# Mutating a nanobody against a YlxR domain-containing protein

The target, a YlxR domain-containing protein: MRTCVGCRAKAAKTELLRVVAVEGAVVPDLRGRSPGRGAHLHVDPGCLALAEKRRAFPRALRVDGPLETTAVRALLESS

The starting nanobody binder, numbered sequentially rather than by an antibody scheme: DVQLQASGGGSVQAGGSLRLSCVASQNIEDILLMGWYRQVPGSQRERVALISEALINYAGSVEGRFTISRDNAKNSIYLQMNNLKPEDSAVYYCRALKNSVYWGQGTQVTVSS

A model of the two together, with the target as the first chain:
């Protein structure tokens, strides 16, 4: 079980998108193999918005300063 | 680039089952994310299910009824659709994310009451 950093609900690890911090950005970890601290997020634009509003990514990923979320947002948007 | 061949659509009565298949032209181990989307005329395509090495995700409307899976040896993903409802009627599309987004041709699923 892992906690979504947006809505704070618990879900199975495979139901949540793992993300990591890379060079000032939140980057999806679709293989689950990226080293370092990760955070988990529902595949839902609402959960991304909540995480951004709460500034949850820098806190959960233990990095200073703001993180760009454009890569995660692009993944969450359906074509 | 990536070519995707979807199959397995058809007509069933409500409560029935279908299994969709999507074969990729490249090793799916090299494809970051694959999934199924569906579209009814006049609407946007909507996410049904996504799969990667670390992620399995479903739209809420199909959770518990549909199961996505992958078989790396066959370069394929599948969508097992159980307890089908008329609302599930749509054209279903396979999608792959690699260096770009690639779509397969649609396969029609029709569920009659």
């Amino acid at each position: 079980m892992r906690t979504c950093v947006g809505c704070r609900a618990k879900a199975a690890k495979t139901e949540l998108l793992r993300v990591v911090a890379v060079e000032g950005a939140v980057v999806p970890d679709l293989r689950g193999r990226s080293p370092g601290r990760g955070a988990h997020l529902h595949v839902d634009p609402g959960c991304l918005a909540l995480a951004e509003k709460r500034r949850a990514f820098p806190r959960a990923l233990r990095v200073d300063g703001p993180l760009e979320t454009t890569a995660v947002r692009a993944l969450l948007e359906s074509s | 680039d990536v070519q995707l061949q979807a199959s397995g659509g058809g007509s069933v009565q409500a409560g029935g089952s279908l299994r969709l298949s999507c074969v990729a032209s490249q090793n799916i181990e090299d494809i970051l994310l694959m999934g199924w989307y569906r579209q009814v005329p006049g609407s946007q395509r909507e996410r049904v299910a996504l799969i990667s090495e670390a992620l399995i995700n479903y739209a809420g409307s199909v959770e518990g009824r549909f199961t996505i899976s992958r078989d790396n040896a066959k370069n394929s993903i599948y969508l097992q659709m159980n307890n089908l409802k008329p609302e599930d009627s749509a054209v279903y599309y396979c999608r792959a994310l690699k260096n770009s987004v690639y779509w397969g041709q649609g396969t029609q699923v029709t569920v009659s009451s």

All structures and binding changes here come from a computational assessment of predicted interfaces, not from measurement.

## 1. E53→D + L55→F

The starting binder is our first parent. In its CDR2 loop, E53 forms salt bridges with target R31 and R33, and L55 rests against target L16 and V43. The predicted outcome for binding is a decline.

The design has no reliable bound position, so its contacts cannot be read. Aspartate shortens the acid's reach and phenylalanine adds a rigid ring; either could spoil the fit.

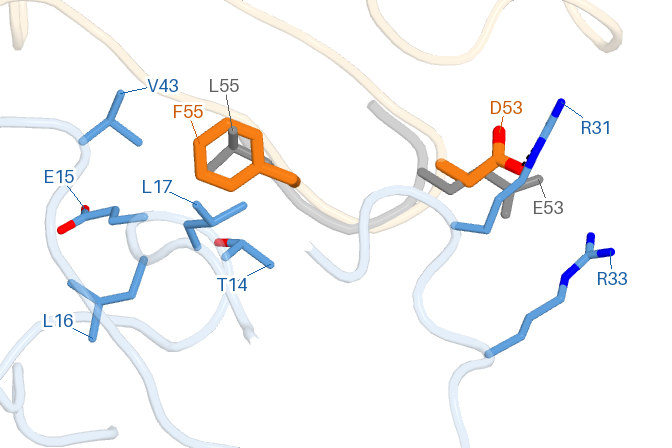
Binder L55→F + E53→D, with old side chains gray, new ones orange, and target residues including L16, R31, R33 and V43 blue. Each close-up shows one of several predicted models, with close polar atoms joined by dashes; the text goes by what most predictions agree on, which may be fewer bonds.

## 2. L32→N + S52→G

Binder L32, in CDR1, leans on target R31, while S52, in CDR2, touches target L30 and hydrogen-bonds to its backbone. Relative to the parent, predicted binding deteriorates sharply.

No trustworthy complex emerges. Asparagine offers less nonpolar surface and glycine has no hydroxyl, so both may loosen the hold on this target loop.

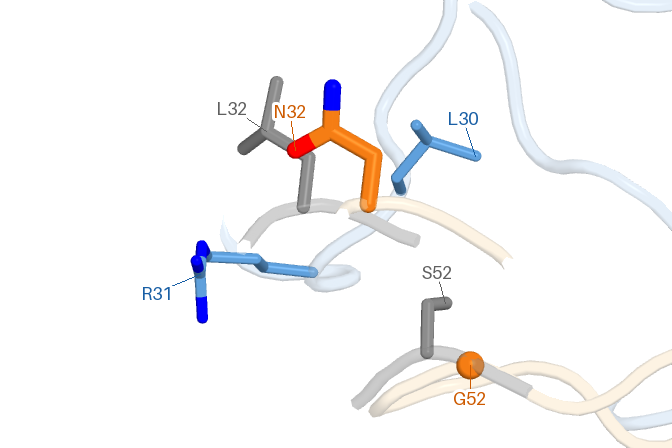
Binder L32→N + S52→G beside target L30 and R31.

## 3. L32→V + A54→G

Binder L32 and A54 both lie against target R31, and A54, in CDR2, shares a backbone hydrogen bond with target L30. Introduce these mutations and you get a large decline in computed binding.

The binder's placement becomes uncertain. Both side chains shrink, and glycine may also make the hydrogen-bonded backbone too flexible.

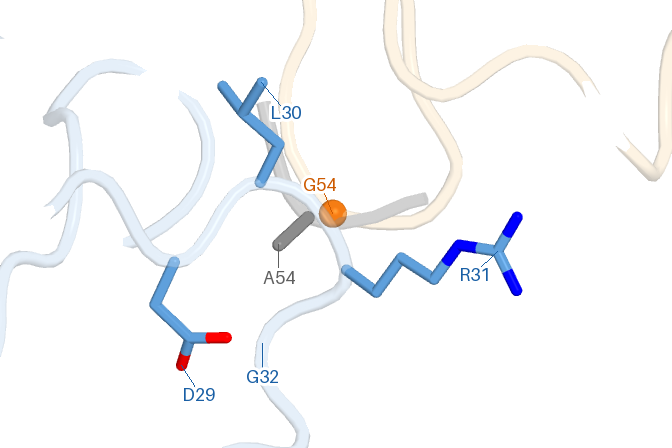
Binder A54→G beside target D29, L30, R31 and G32.

## 4. E53→D + S100→R

Binder E53 pairs with target R31 and R33, whereas S100, in CDR3, has no lasting target contact. The mutations are predicted to leave complex formation about the same, and the parent stays.

D53 keeps the salt bridges and R100 finds no steady partner, although binder A54 loses its packing against target R31. A shorter acid seems acceptable, which casts suspicion on L55→F in design 1.

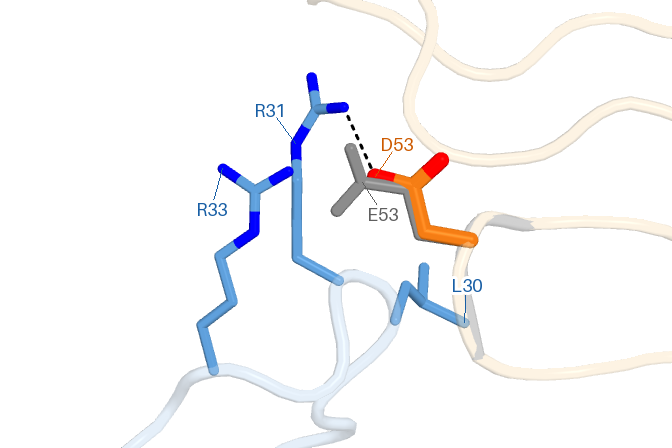
Binder E53→D with target L30, R31 and R33.

## 5. N57→V + R95→F

Binder N57, in CDR2, sits against target V43, and R95, at the base of CDR3, grazes target S79. Following the mutations, modelled binding is greatly reduced.

There is no dependable structure to explain this. Valine seems a reasonable neighbour for target V43, so losing arginine near the target's C-terminus may matter more, but the two effects are not separated.

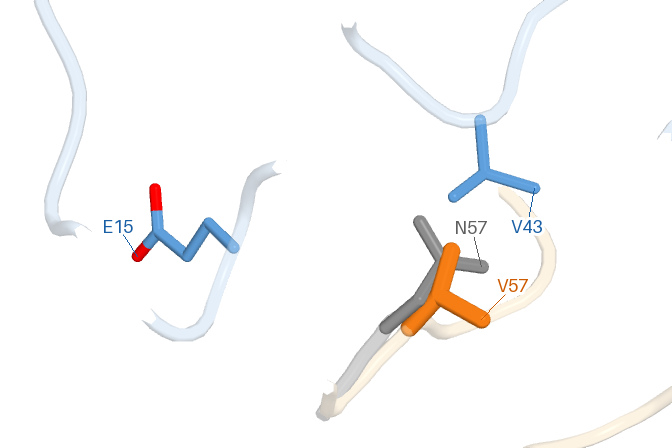
Binder N57→V near target E15 and V43.

## 6. A54→I + L55→V

Binder A54 meets target L30 and R31, and L55 meets target L16 and V43. Given these mutations, the binder is expected to bind much worse.

Its bound position is unresolved. Both new side chains branch next to the backbone: isoleucine may crowd the target loop, while valine may fall short of the patch that leucine reaches.

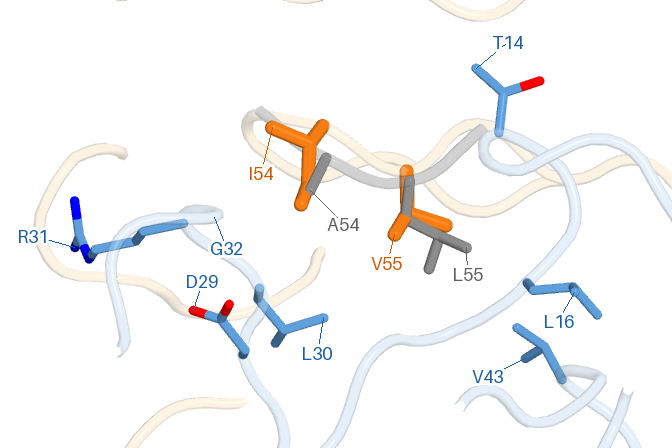
Binder A54→I + L55→V among target L16, L30, R31 and V43.

## 7. E53→R + A54→Y

Binder E53 bridges to target R31 and R33, next to the backbone bond between binder A54 and target L30. The predicted outcome is a steep decline in binding.

No clear binding mode remains. Arginine would face two positive side chains, and tyrosine would need room where the backbones run close together.

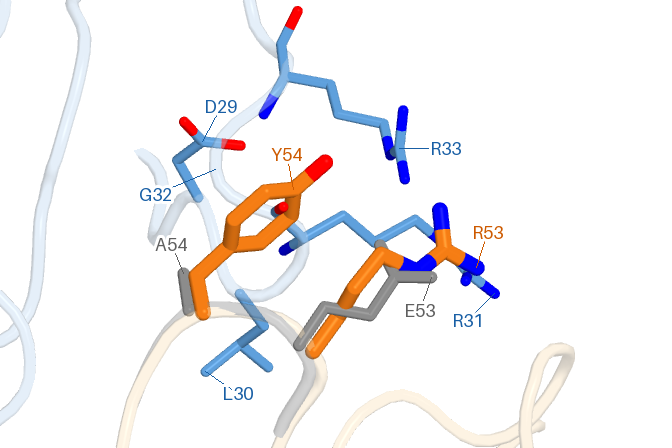
Binder A54→Y + E53→R laid onto the parent's pose, near target L30, R31 and R33.

## 8. D30→Q + L55→E

Binder D30, in CDR1, only brushes target R31, while L55 covers target L16 and V43. Against the parent, computed binding deteriorates greatly.

The complex cannot be modelled with confidence. Placing a charged glutamate on a hydrophobic patch is probably costly, and removing an acid near target R31 may add to the loss.

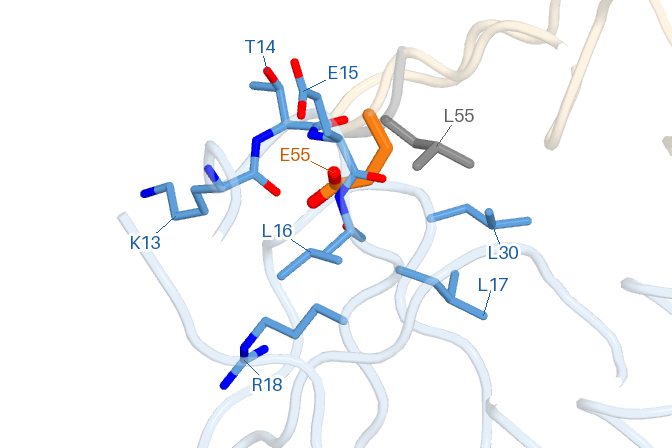
Binder L55→E laid onto the parent's pose, near target E15, L16, L17 and L30.

## 9. L32→I + N57→I

Binder L32 contacts target R31, and binder N57 contacts target V43. Put isoleucine at both and you get an improvement in predicted binding. This design becomes the parent.

I32 now lies against target L30, and I57 spans target E15 and V43. Binder R95 also gains a hydrogen bond to the backbone of target S78. Isoleucine at 57 plausibly suits the neighbouring valine and the nonpolar part of the glutamate, but neither mutation can take the credit alone.

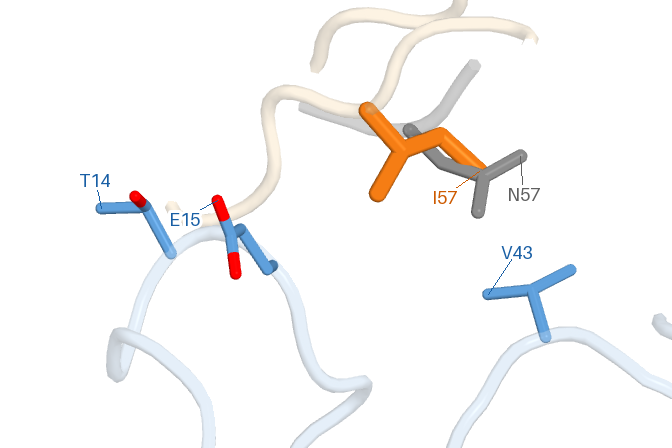
Binder N57→I with target T14, E15 and V43.

## 10. S52→G + E53→R

Binder S52 hydrogen-bonds to the backbone of target L30, and E53 pairs with target R31 and R33. In the prediction, these mutations strongly disfavor complex formation.

The binder has no settled placement. As in design 7, charge reversal beside the target arginines is a likely cause, here combined with the loss of serine's hydroxyl.

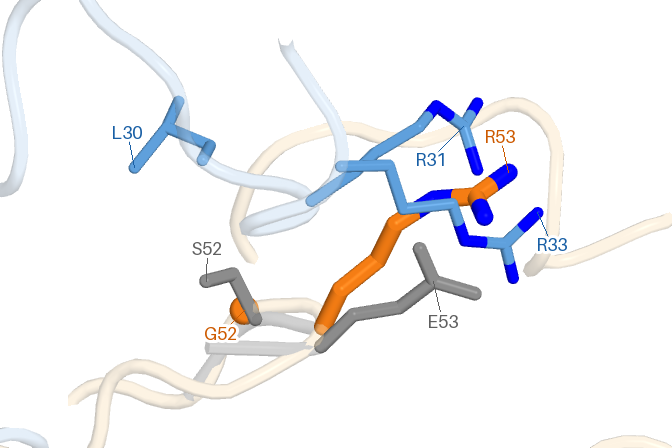
Binder E53→R + S52→G laid onto the parent's pose, with target L30, R31 and R33.

## 11. E53→Y + L55→Y

Binder E53 faces target R31 and R33, and L55 faces target L16 and V43. With tyrosine at both positions, predicted binding is much reduced.

The bound geometry is unreliable. Tyrosine can stack on arginine but cannot replace a salt bridge, and at 55 its ring may fit the patch poorly.

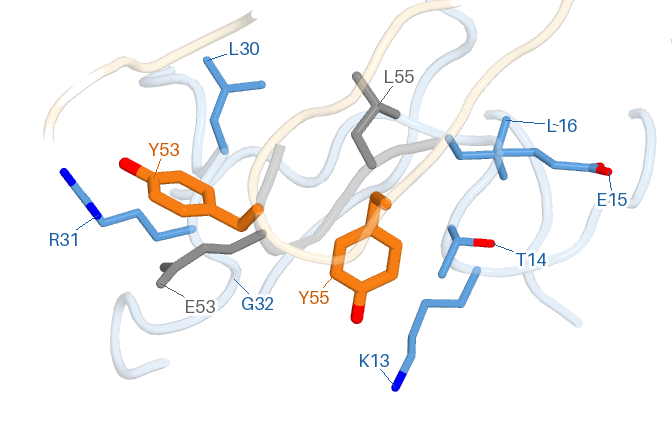
Binder L55→Y + E53→Y laid onto the parent's pose, near target T14, L16, L30 and R31.

## 12. L50→V + A54→Q

Binder L50, in CDR2, lightly touches target S79, while A54 lies along target L30 and R31. With these mutations, the binder is expected to bind far worse.

No convincing complex is found. Because L50 makes so little contact, crowding by glutamine at 54 is the simpler explanation, though valine could alter the support for CDR2.

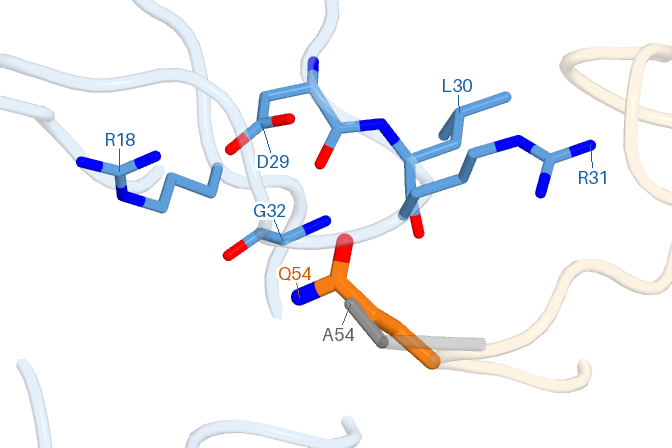
Binder A54→Q near target R18, D29, L30 and R31.

## 13. N99→D + V101→I

Neither N99 nor V101, both in the binder's CDR3, holds a steady contact with the target. The computed outcome is an improvement in binding, and both mutations pass into the parent.

D99 still has no regular partner, and I101 just reaches target S78. Such slight contact does not explain the gain well. Added negative charge might suit this arginine-rich target, or isoleucine might support nearby binder residues.

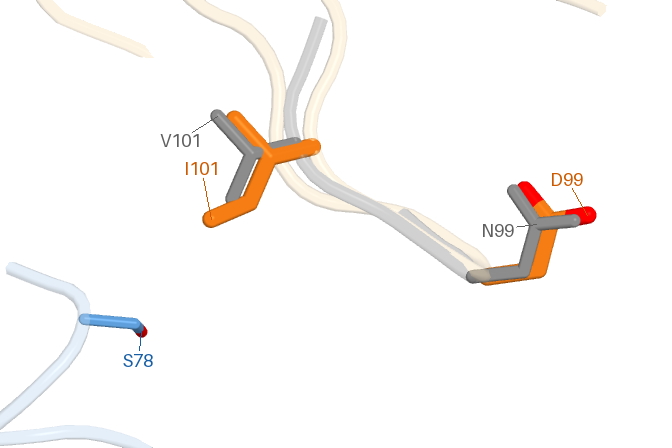
Binder V101→I + N99→D with target S78.

## 14. A54→Y + L55→F

In this parent, A54 keeps its backbone bond with target L30, and L55 rests on target L16 and V43. By comparison, the design's predicted binding deteriorates severely.

Its contacts cannot be assigned reliably. Two neighbouring aromatic rings are probably too bulky for a surface that accommodates alanine and leucine.

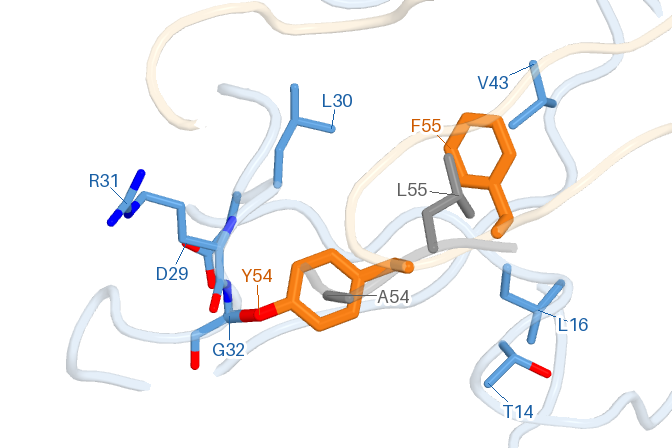
Binder A54→Y + L55→F among target L16, L30, R31 and V43.

## 15. L55→S + I101→E

Binder L55 sits on target L16 and V43, and I101 skims target S78. Make these mutations and you get a large drop in modelled binding.

No well-defined complex results. Serine is likely too small and polar to cover the hydrophobic patch, and a charge at 101 may carry its own cost.

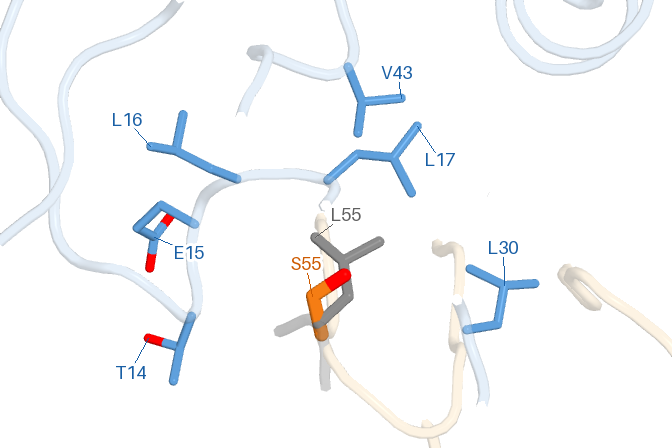
Binder L55→S near target L16, L17, L30 and V43.

## 16. I32→L + I56→Q

In the current parent, I32 touches target L30 and R31, and I56, in CDR2, shares a backbone hydrogen bond with target T14. The mutations are predicted to favor complex formation, and this design becomes the parent.

L32 and Q56 keep the same contacts, so the cause is unclear. Position 56 binds through its backbone, which may be why a polar side chain is acceptable. The return to leucine suggests that I32 is dispensable.

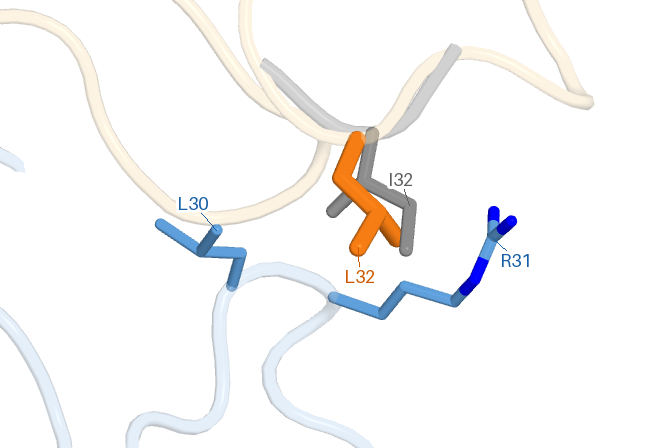
Binder I32→L beside target L30 and R31.

## 17. A54→M + R95→T

Binder A54 bonds to the backbone of target L30 and touches target R31, while R95 hydrogen-bonds to the backbone of target S78. After the mutations, computed binding is sharply reduced.

The binder cannot be placed with confidence. Methionine may overfill the space at 54, and threonine is probably too short to replace arginine's bond.

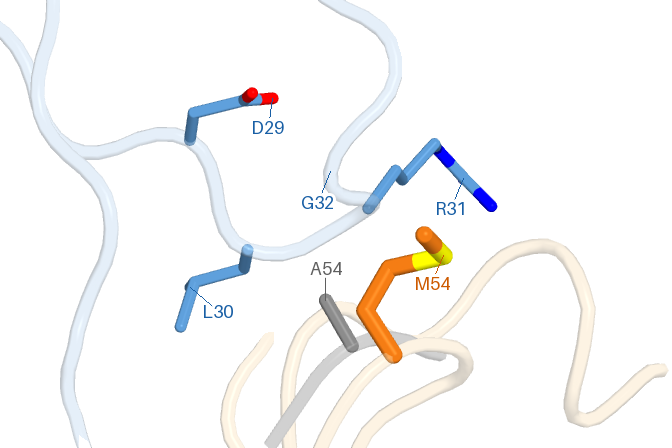
Binder A54→M laid onto the parent's pose, beside target D29, L30, R31 and G32.

## 18. D30→Q + I101→S

Binder D30 and I101 make only glancing contact, with target R31 and S78 respectively. Given these mutations, the binder is predicted to bind far worse.

Q30 still brushes target R31, but S101 has no stable contact. Elsewhere, binder R47, in the framework, and R95 lose their hydrogen bonds to the backbones of target S79 and S78, respectively. I101 may help organize this edge of the interface, although the lost charge at 30 could also matter.

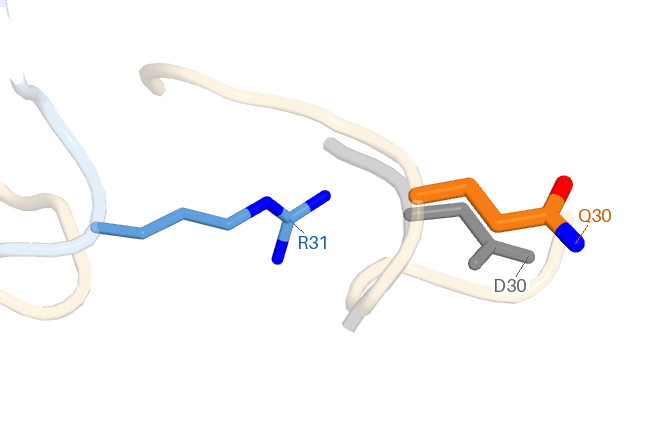
Binder D30→Q beside target R31.

## 19. I57→N + I101→V

Binder I57 lies against target E15 and V43, and I101 grazes target S78; both return to their starting residues. The predicted outcome is a large decline in binding, so the parent stays.

N57 touches target V43 and hydrogen-bonds to the backbone of target E15, while V101 has no steady contact. The bonds from binder R47 and R95 to target S79 and S78 vanish again. Designs 18 and 19 both replace I101, which supports an indirect role for it without isolating one.

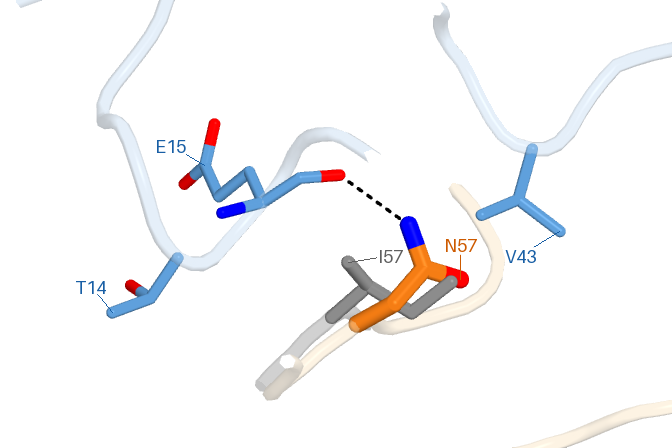
Binder I57→N with target T14, E15 and V43.

## What the target wants from a binder

The best design overall is design 16, which differs from the start by I56→Q + N57→I + N99→D + V101→I. Its interface is modelled with confidence, and its predicted binding is far better than that of the starting binder.

Its sequence: DVQLQASGGGSVQAGGSLRLSCVASQNIEDILLMGWYRQVPGSQRERVALISEALQIYAGSVEGRFTISRDNAKNSIYLQMNNLKPEDSAVYYCRALKDSIYWGQGTQVTVSS

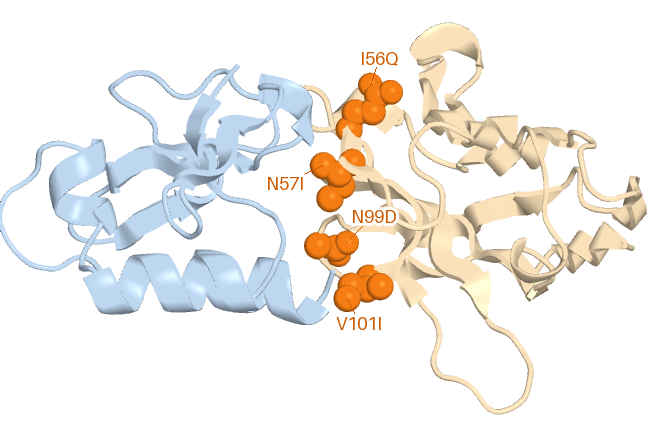
The whole final complex, with the target pale blue, the binder pale orange, and side chains that differ from the start as orange spheres.

The predictions favor an interface centred on the binder's CDR2. It needs serine at 52 to bond with the backbone of target L30, and an acid at 53, glutamate or apparently aspartate, for target R31 and R33. Alanine suits the close backbone approach at 54, leucine at 55 covers target L16 and V43, and isoleucine at 57 meets target E15 and V43. Position 56 holds target T14 through its backbone and accepts glutamine.

Around this core, the predictions favor leucine or isoleucine at binder position 32, against target L30 and R31. They also favor keeping binder R47 and R95 bonded to the target's C-terminal backbone, with D99 and I101 retained in CDR3.

The mutations to avoid are glycine at 52 or 54, arginine or tyrosine at 53, larger residues at 54, and aromatic, shorter or polar residues at 55. Replacing R95 or I101 also accompanies large predicted losses. Every design changes two positions, so these preferences are inferred from patterns across pairs.